Scientist: The target is tRNA (guanine(46)-N(7))-methyltransferase from a Candidatus Bathyarchaeota archaeon.

Target sequence: MAYGYSRNSTSSSSSICPWVPTSNELIDSIAKIAMLKSNDVLYDLGCGDGRVIIELAKKYHVKCVGIEIRKDLADDALKSIERNGLKNLVRIIHGDMFRIPISEATVVYMYLLTSVNERLKPKLELELKPYTRIVTLDFKIPGWKYVSSLSNGRMWQSTLYLYIRGISDKPPEH

Starting binder: QKKLKKKLEKLKKAIKALKRKFEKSGSKSKDLKFNIQDVEDLFKVLKKHLKKNPFKVSEKAFKFLLKLVKEVKKKIAKEQ

Colleague: All structures and binding outcomes here are computed predictions, with no experiment behind them.

Scientist: The first step mutates the binder's helix 2: Leu42 to Asn and Lys52 to Met. Leu42 rests against the target's Ile16 and Leu113, and Lys52 against its Trp156. Would this variant bind more weakly or more strongly?

Colleague: More strongly, by prediction, so it becomes the parent sequence. The binder shifts, and Asn42 only grazes target Tyr3 and Leu113, while Met52 meets Val20, Pro21 and Trp156. Methionine plausibly suits that nonpolar patch, though either mutation could be responsible.

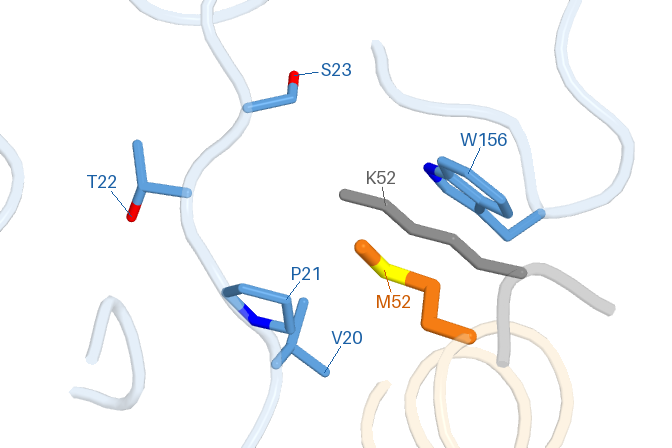
Lys52 to Met near target Val20, Pro21 and Trp156, with the old side chain gray, the new one orange and target residues blue. These views use one predicted model apiece and draw its polar contacts as dashes; the discussion ignores those that don't recur across predictions.

Scientist: Also in helix 2, take Asp41 to Gln and Lys48 to Arg. Asp41 hydrogen-bonds to target Thr114, including its backbone, and touches Leu113 and Phe139. Lys48 forms a salt bridge with Asp138, hydrogen-bonds to Ser158 and lies against Trp156. Keep or toss?

Colleague: Toss; predicted binding is far worse. Gln41 retains the Thr114 bonds but loses Leu113. Arg48 retains the salt bridge but bonds to Tyr111 instead of Ser158. Both side chains are larger, and perhaps these sites need a closer fit.

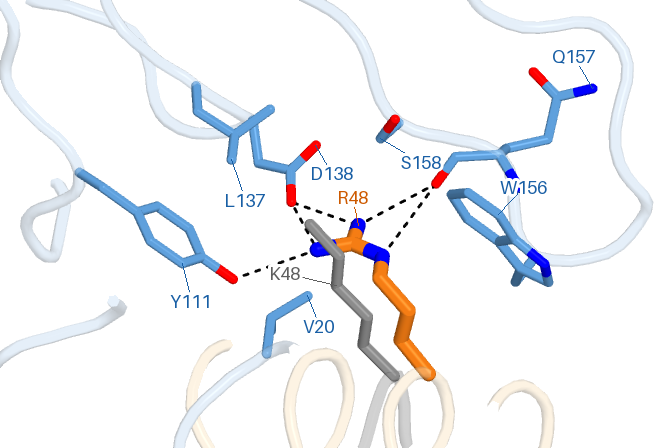
Lys48 to Arg, with target Tyr111, Asp138, Trp156 and Ser158.

Scientist: Along the same helix, Phe34 contacts target Ser115 and Glu118, Lys51 touches Trp156, and Met52 has the patch you described. Do Phe34 to Met, Lys51 to Thr and Met52 to Ile tend to improve or spoil binding?

Colleague: They seem to do neither in the model, and the parent sequence stays. Met34 keeps both partners, Thr51 adds Met155, and Ile52 loses Val20. Trp156 remains covered, which may be why little changes.

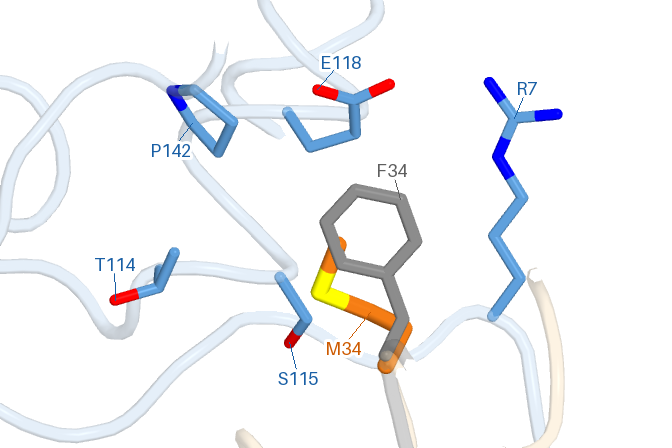
Phe34 to Met, with target Ser115, Glu118 and Pro142.

Scientist: If we made Phe34 to Asp alone, beside target Ser115 and Glu118, would you call the result a stronger or weaker binder?

Colleague: Neither; it is predicted to be comparable, and is not adopted. Asp34 touches Ser115 but brings a negative charge near Glu118. The binder moves and its Asn42 reaches target Ile16, possibly compensating. The aromatic ring appears dispensable.

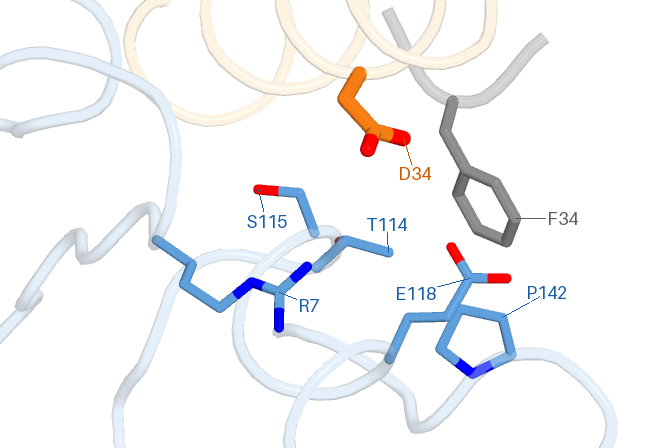
Phe34 to Asp, with target Ser115 and Glu118.

Scientist: Does Phe34 to Arg with Lys48 to Met strengthen binding? That changes the binder's contact with Ser115 and Glu118, and its link to Asp138, Trp156 and Ser158.

Colleague: No, predicted binding gets far weaker, and no reliable bound arrangement emerges. Methionine cannot form a salt bridge or donate a hydrogen bond. Since position 34 tolerates other residues, I suspect Met48, without being able to clear Arg34.

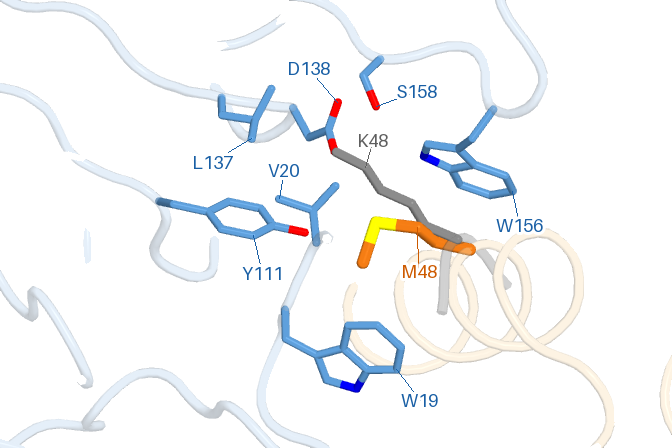
Lys48 to Met, with target Asp138, Trp156 and Ser158.

Scientist: Consider His49 to Glu in helix 2 and Lys56 to Tyr in the following loop. His49 sits against target Pro18 and Val20, and Lys56 against Trp19. Weaker than the parent sequence, or stronger?

Colleague: Much weaker, the predictions say. The binder repositions, leaving Glu49 just brushing target Arg7, and Tyr56 brushing Cys17 and Pro18. Losing the packing around Trp19 probably hurts, whichever mutation causes it.

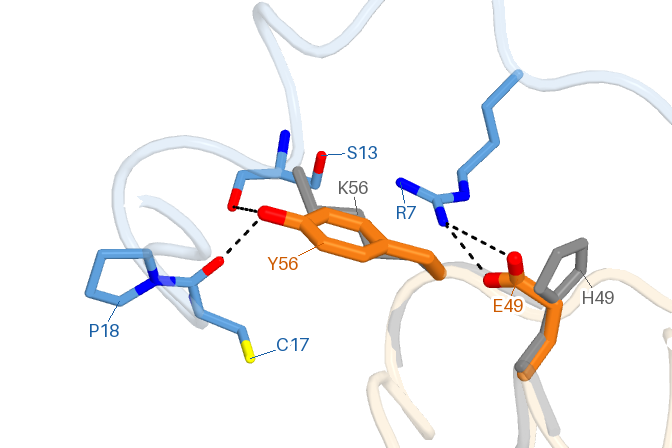
His49 to Glu and Lys56 to Tyr near target Arg7, Cys17 and Pro18, with the old binder overlaid on the new pose.

Scientist: Lys21, in the binder's helix 1, has no regular contact with the target. Lys21 to Phe: keep or toss?

Colleague: Keep; modelled binding improves, making this the new parent sequence. Phe21 has no lasting target contact either, although the binder settles differently. The contacts don't explain the gain.

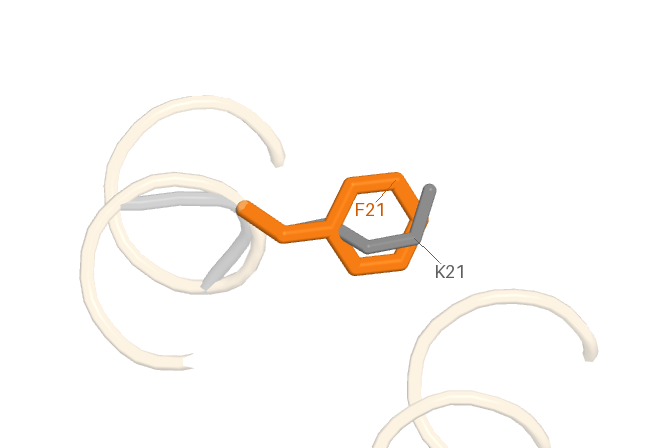
Lys21 to Phe, with the old binder overlaid on the new pose and no target residue close enough to draw.

Scientist: Phe64, in helix 3, also lacks a consistent target partner. Does Phe64 to Tyr tend to improve binding or spoil it?

Colleague: It tends to spoil it in the predictions, so Phe64 stays. Tyr64 hydrogen-bonds to the backbone of target Gly4, and the binder moves. That bond may not repay the cost of taking a hydroxyl out of water or disturbing the fit.

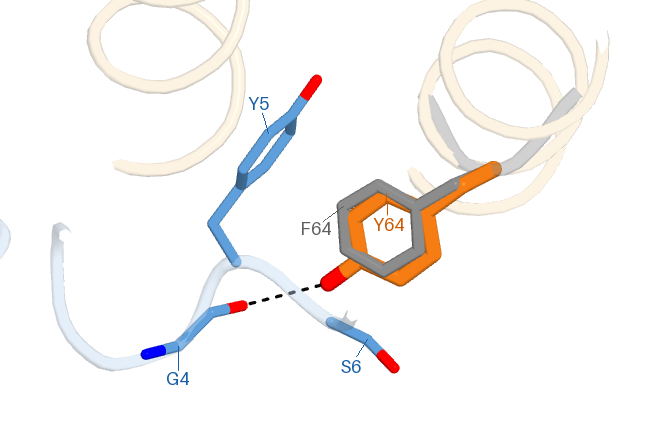
Phe64 to Tyr near target Gly4, Tyr5 and Ser6, with the old binder overlaid on the new pose.

Scientist: Suppose we combine Lys48 to Met, Lys51 to Gly and Ala61 to Gly. Both lysines touch target Trp156, and Lys48 also holds Asp138 and Ser158. Ala61, in helix 3, has no stable contact now. A stronger or weaker binder?

Colleague: Far weaker, as computed. Met48 merely lies against Asp138, Gly51 hardly reaches Trp156, and Gly61 skims Ile16. Binder Phe34 also loses target Pro142. The missing polar bonds and the tendency of glycine to loosen helices could both contribute.

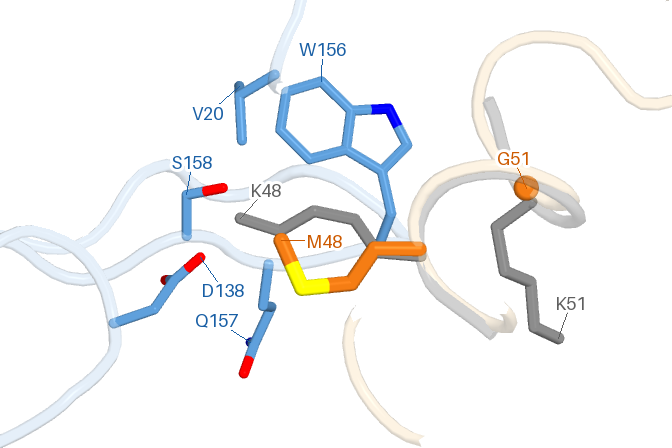
Lys48 to Met and Lys51 to Gly near target Asp138, Trp156 and Ser158, with the old binder overlaid on the new pose.

Scientist: Gln37, in helix 2, leans on target Thr114. Does Gln37 to Ile strengthen binding?

Colleague: No, it is expected to get weaker. Ile37 still touches Thr114, but the binder shifts: its Asn42 and Phe64 gain target Tyr5, while its Asp38 loses Leu113. A branched, nonpolar side chain may sit less well by this threonine.

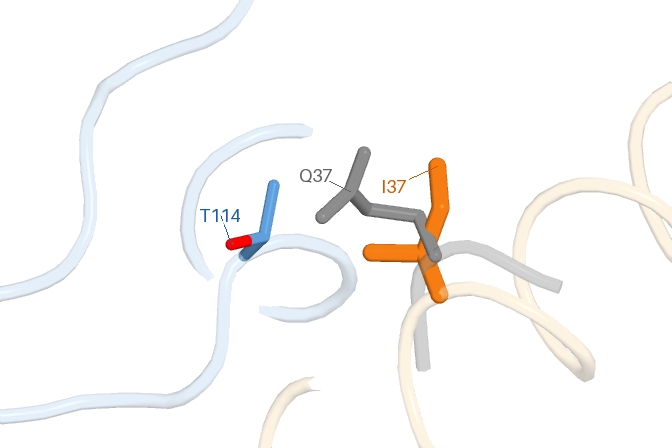
Gln37 to Ile, with target Thr114.

Scientist: What about Val45 to Ala, Lys51 to Arg and Pro54 to Val? In helix 2, Val45 contacts target Phe139 and Lys51 contacts Trp156. Pro54, in the loop, has no regular partner. Weaker or stronger?

Colleague: Most likely far weaker, going by the model. Ala45 loses Phe139 and only grazes Pro18 and Tyr111. Arg51 keeps Trp156 and bonds to the Met155 backbone, while Val54 finds no partner. Uncovering Phe139 is a plausible cause, though removing proline could also unsettle the loop.

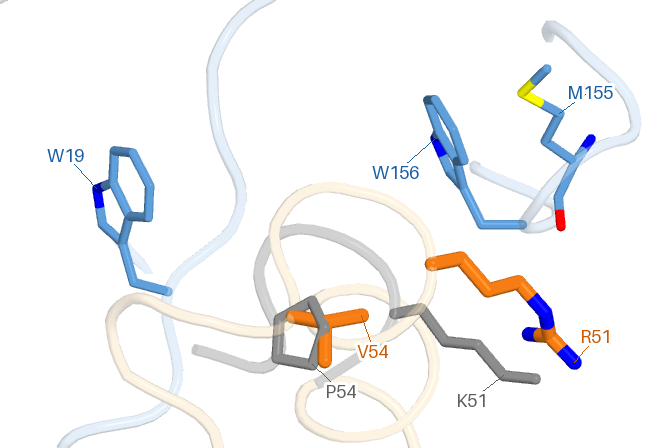
Lys51 to Arg and Pro54 to Val, with target Trp19, Met155 and Trp156.

Scientist: In helix 2, Lys44 just brushes target Asp138 and Phe139, Val45 touches Phe139, and His49 now has no steady partner. Lys44 to Phe, Val45 to Ile and His49 to Gln: keep or toss?

Colleague: Keep; predicted binding improves, and all three enter the parent sequence. Phe44 rests against Asp138 and Phe139, Ile45 keeps Phe139, and Gln49 reaches Trp19. Fuller coverage of the target's aromatic rings probably helps, but the credit cannot be divided.

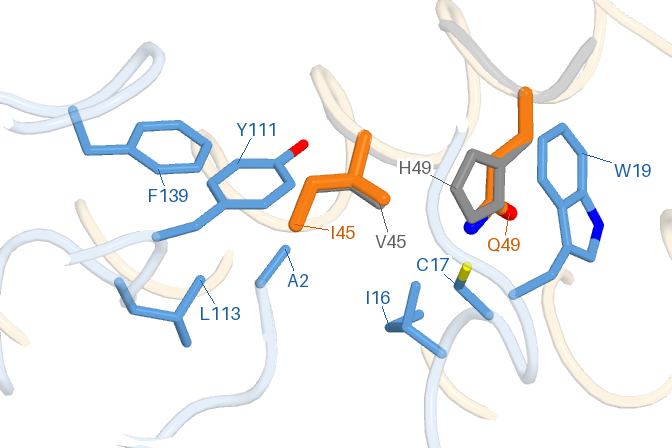
Val45 to Ile and His49 to Gln near target Trp19, Leu113 and Phe139, with the old binder overlaid on the new pose.

Scientist: Binder Asp41 still bonds to target Thr114 beside Leu113 and Phe139, and Lys51 still touches Trp156. Do Asp41 to Lys and Lys51 to Arg tend to improve or spoil binding?

Colleague: They spoil predicted binding badly, leaving no trustworthy placement of the binder. Lysine reverses the charge at 41 and cannot accept hydrogen bonds as aspartate does. That is my suspect, although Arg51 appears in the other poor variant with Ala45.

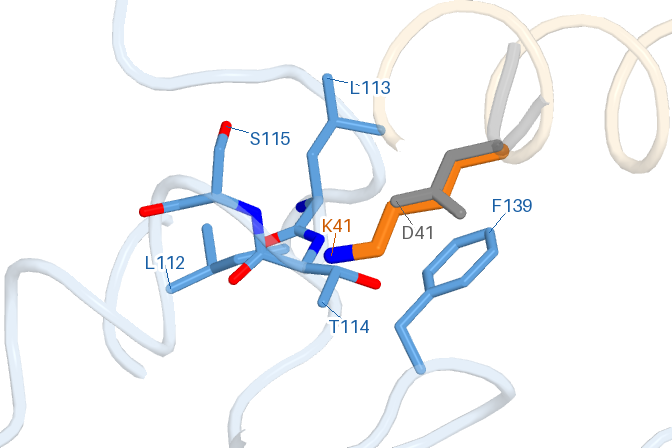
Asp41 to Lys near target Leu113, Thr114 and Phe139, with the variant overlaid on the earlier design's pose.

Scientist: Lys33, in helix 2, makes no lasting target contact. With Lys33 to Arg, would you call the binder stronger or weaker?

Colleague: Neither; the prediction is comparable, so Lys33 stays. Arg33 keeps the charge and likewise finds no partner. Elsewhere, binder Phe64 gains target Ser15 and Met52 loses Trp19, changes that may offset each other.

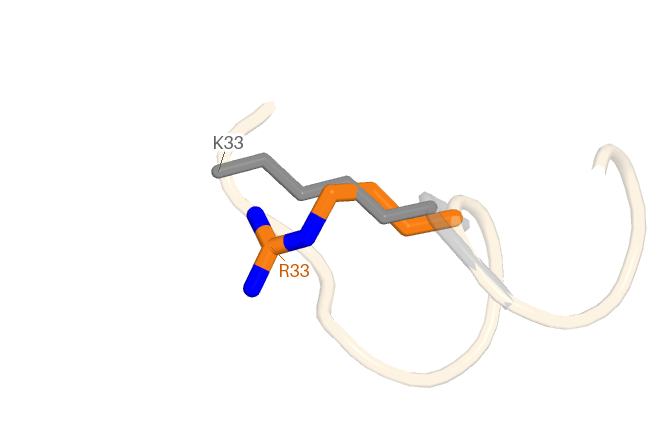
Lys33 to Arg, with no target residue close enough to draw.

Scientist: Back at the contact with target Thr114, does Gln37 to Leu strengthen binding?

Colleague: No, modelled binding gets weaker. Leu37 scarcely reaches Thr114, binder Phe34 loses Pro142, and Met52 loses Trp19. Together with the isoleucine result, this suggests that polar glutamine seats the helix better than a branched hydrocarbon does.

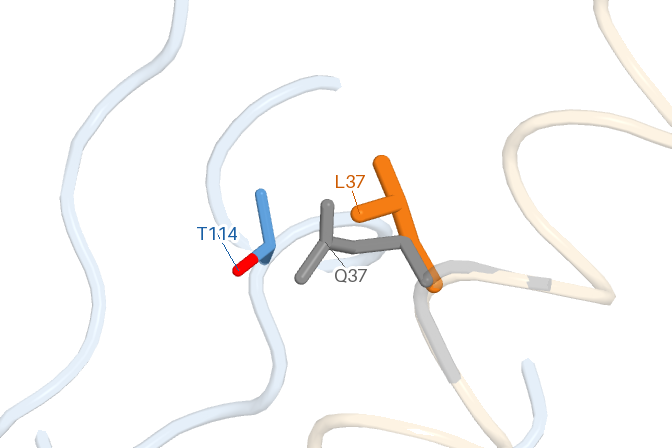
Gln37 to Leu, with target Thr114.

Scientist: Take Lys48 to His alone, where the lysine engages target Asp138, Trp156 and Ser158. Would it bind more weakly or more strongly?

Colleague: Far more weakly, by prediction, with no dependable docking. This step isolates position 48. Histidine is shorter and mostly uncharged, and the arginine and methionine variants also fare poorly, so the site probably needs lysine's reach, charge and slim tip together.

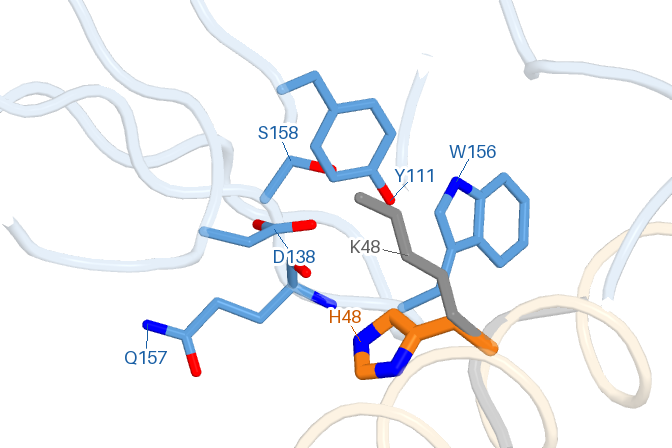
Lys48 to His near target Asp138, Trp156 and Ser158, with the variant overlaid on the earlier design's pose.

Scientist: Binder Asp41 holds target Thr114, Leu113 and Phe139, and Phe44 covers Asp138 and Phe139. Asp41 to Asn with Phe44 to Leu: keep or toss?

Colleague: Toss; computed binding worsens greatly. Both new residues keep the same partners, though the binder shifts and its Gln37 loses Thr114. The contacts explain little; the lost charge, the lost ring or both may matter.

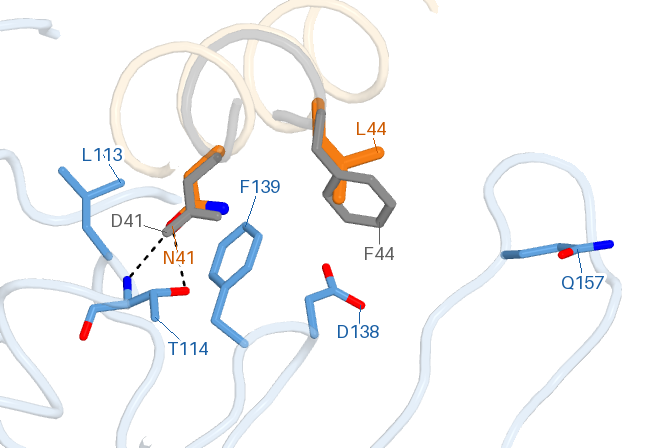
Asp41 to Asn and Phe44 to Leu, with target Leu113, Thr114, Asp138 and Phe139.

Scientist: Which design comes out best overall?

Colleague: The parent sequence carrying Lys21 to Phe, Leu42 to Asn, Lys44 to Phe, Val45 to Ile, His49 to Gln and Lys52 to Met. It has a confidently modelled interface and is predicted to bind far better than the start.

Final binder: QKKLKKKLEKLKKAIKALKRFFEKSGSKSKDLKFNIQDVEDNFFILKKQLKMNPFKVSEKAFKFLLKLVKEVKKKIAKEQ

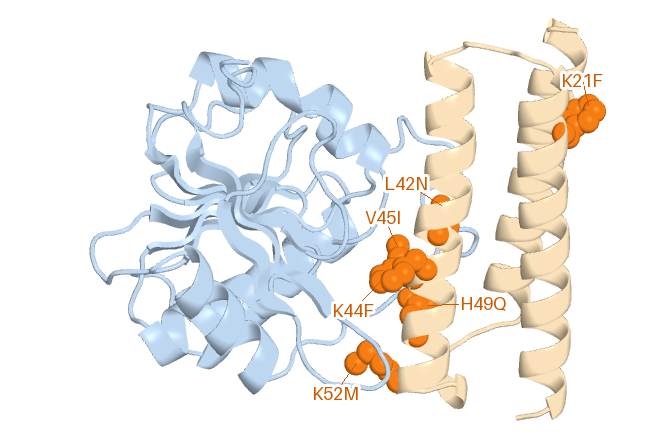
The final complex, with the target pale blue, the binder pale orange and side chains that differ from the start as orange spheres.

Scientist: So what does this target want from a binder?

Colleague: The predictions favor an interface carried by helix 2. The clearest requirement is binder Lys48, joining target Asp138, Ser158 and Trp156. Binder Asp41 at target Thr114 looks important too, although it never changes alone. Gln37 is preferred beside Thr114, while Asp38 bonds to Ser115 and Lys30 pairs with Glu118.

Around these polar contacts, the predictions favor covering the target's aromatic rings: bulky, nonpolar Phe44 and Ile45 against Phe139, and Met52 against Trp156 and Trp19, supported by Gln49, Lys51 and Lys56. Phe21 helps for reasons the contacts don't show, and positions 33 and 34 allow some freedom.

They argue against replacing Lys48, or putting isoleucine or leucine at 37 or tyrosine at 64. Less certainly, since these changes come in combinations, they argue against replacing Asp41, shrinking 44 or 45, putting glycines in the helices, or pairing Glu49 with Tyr56.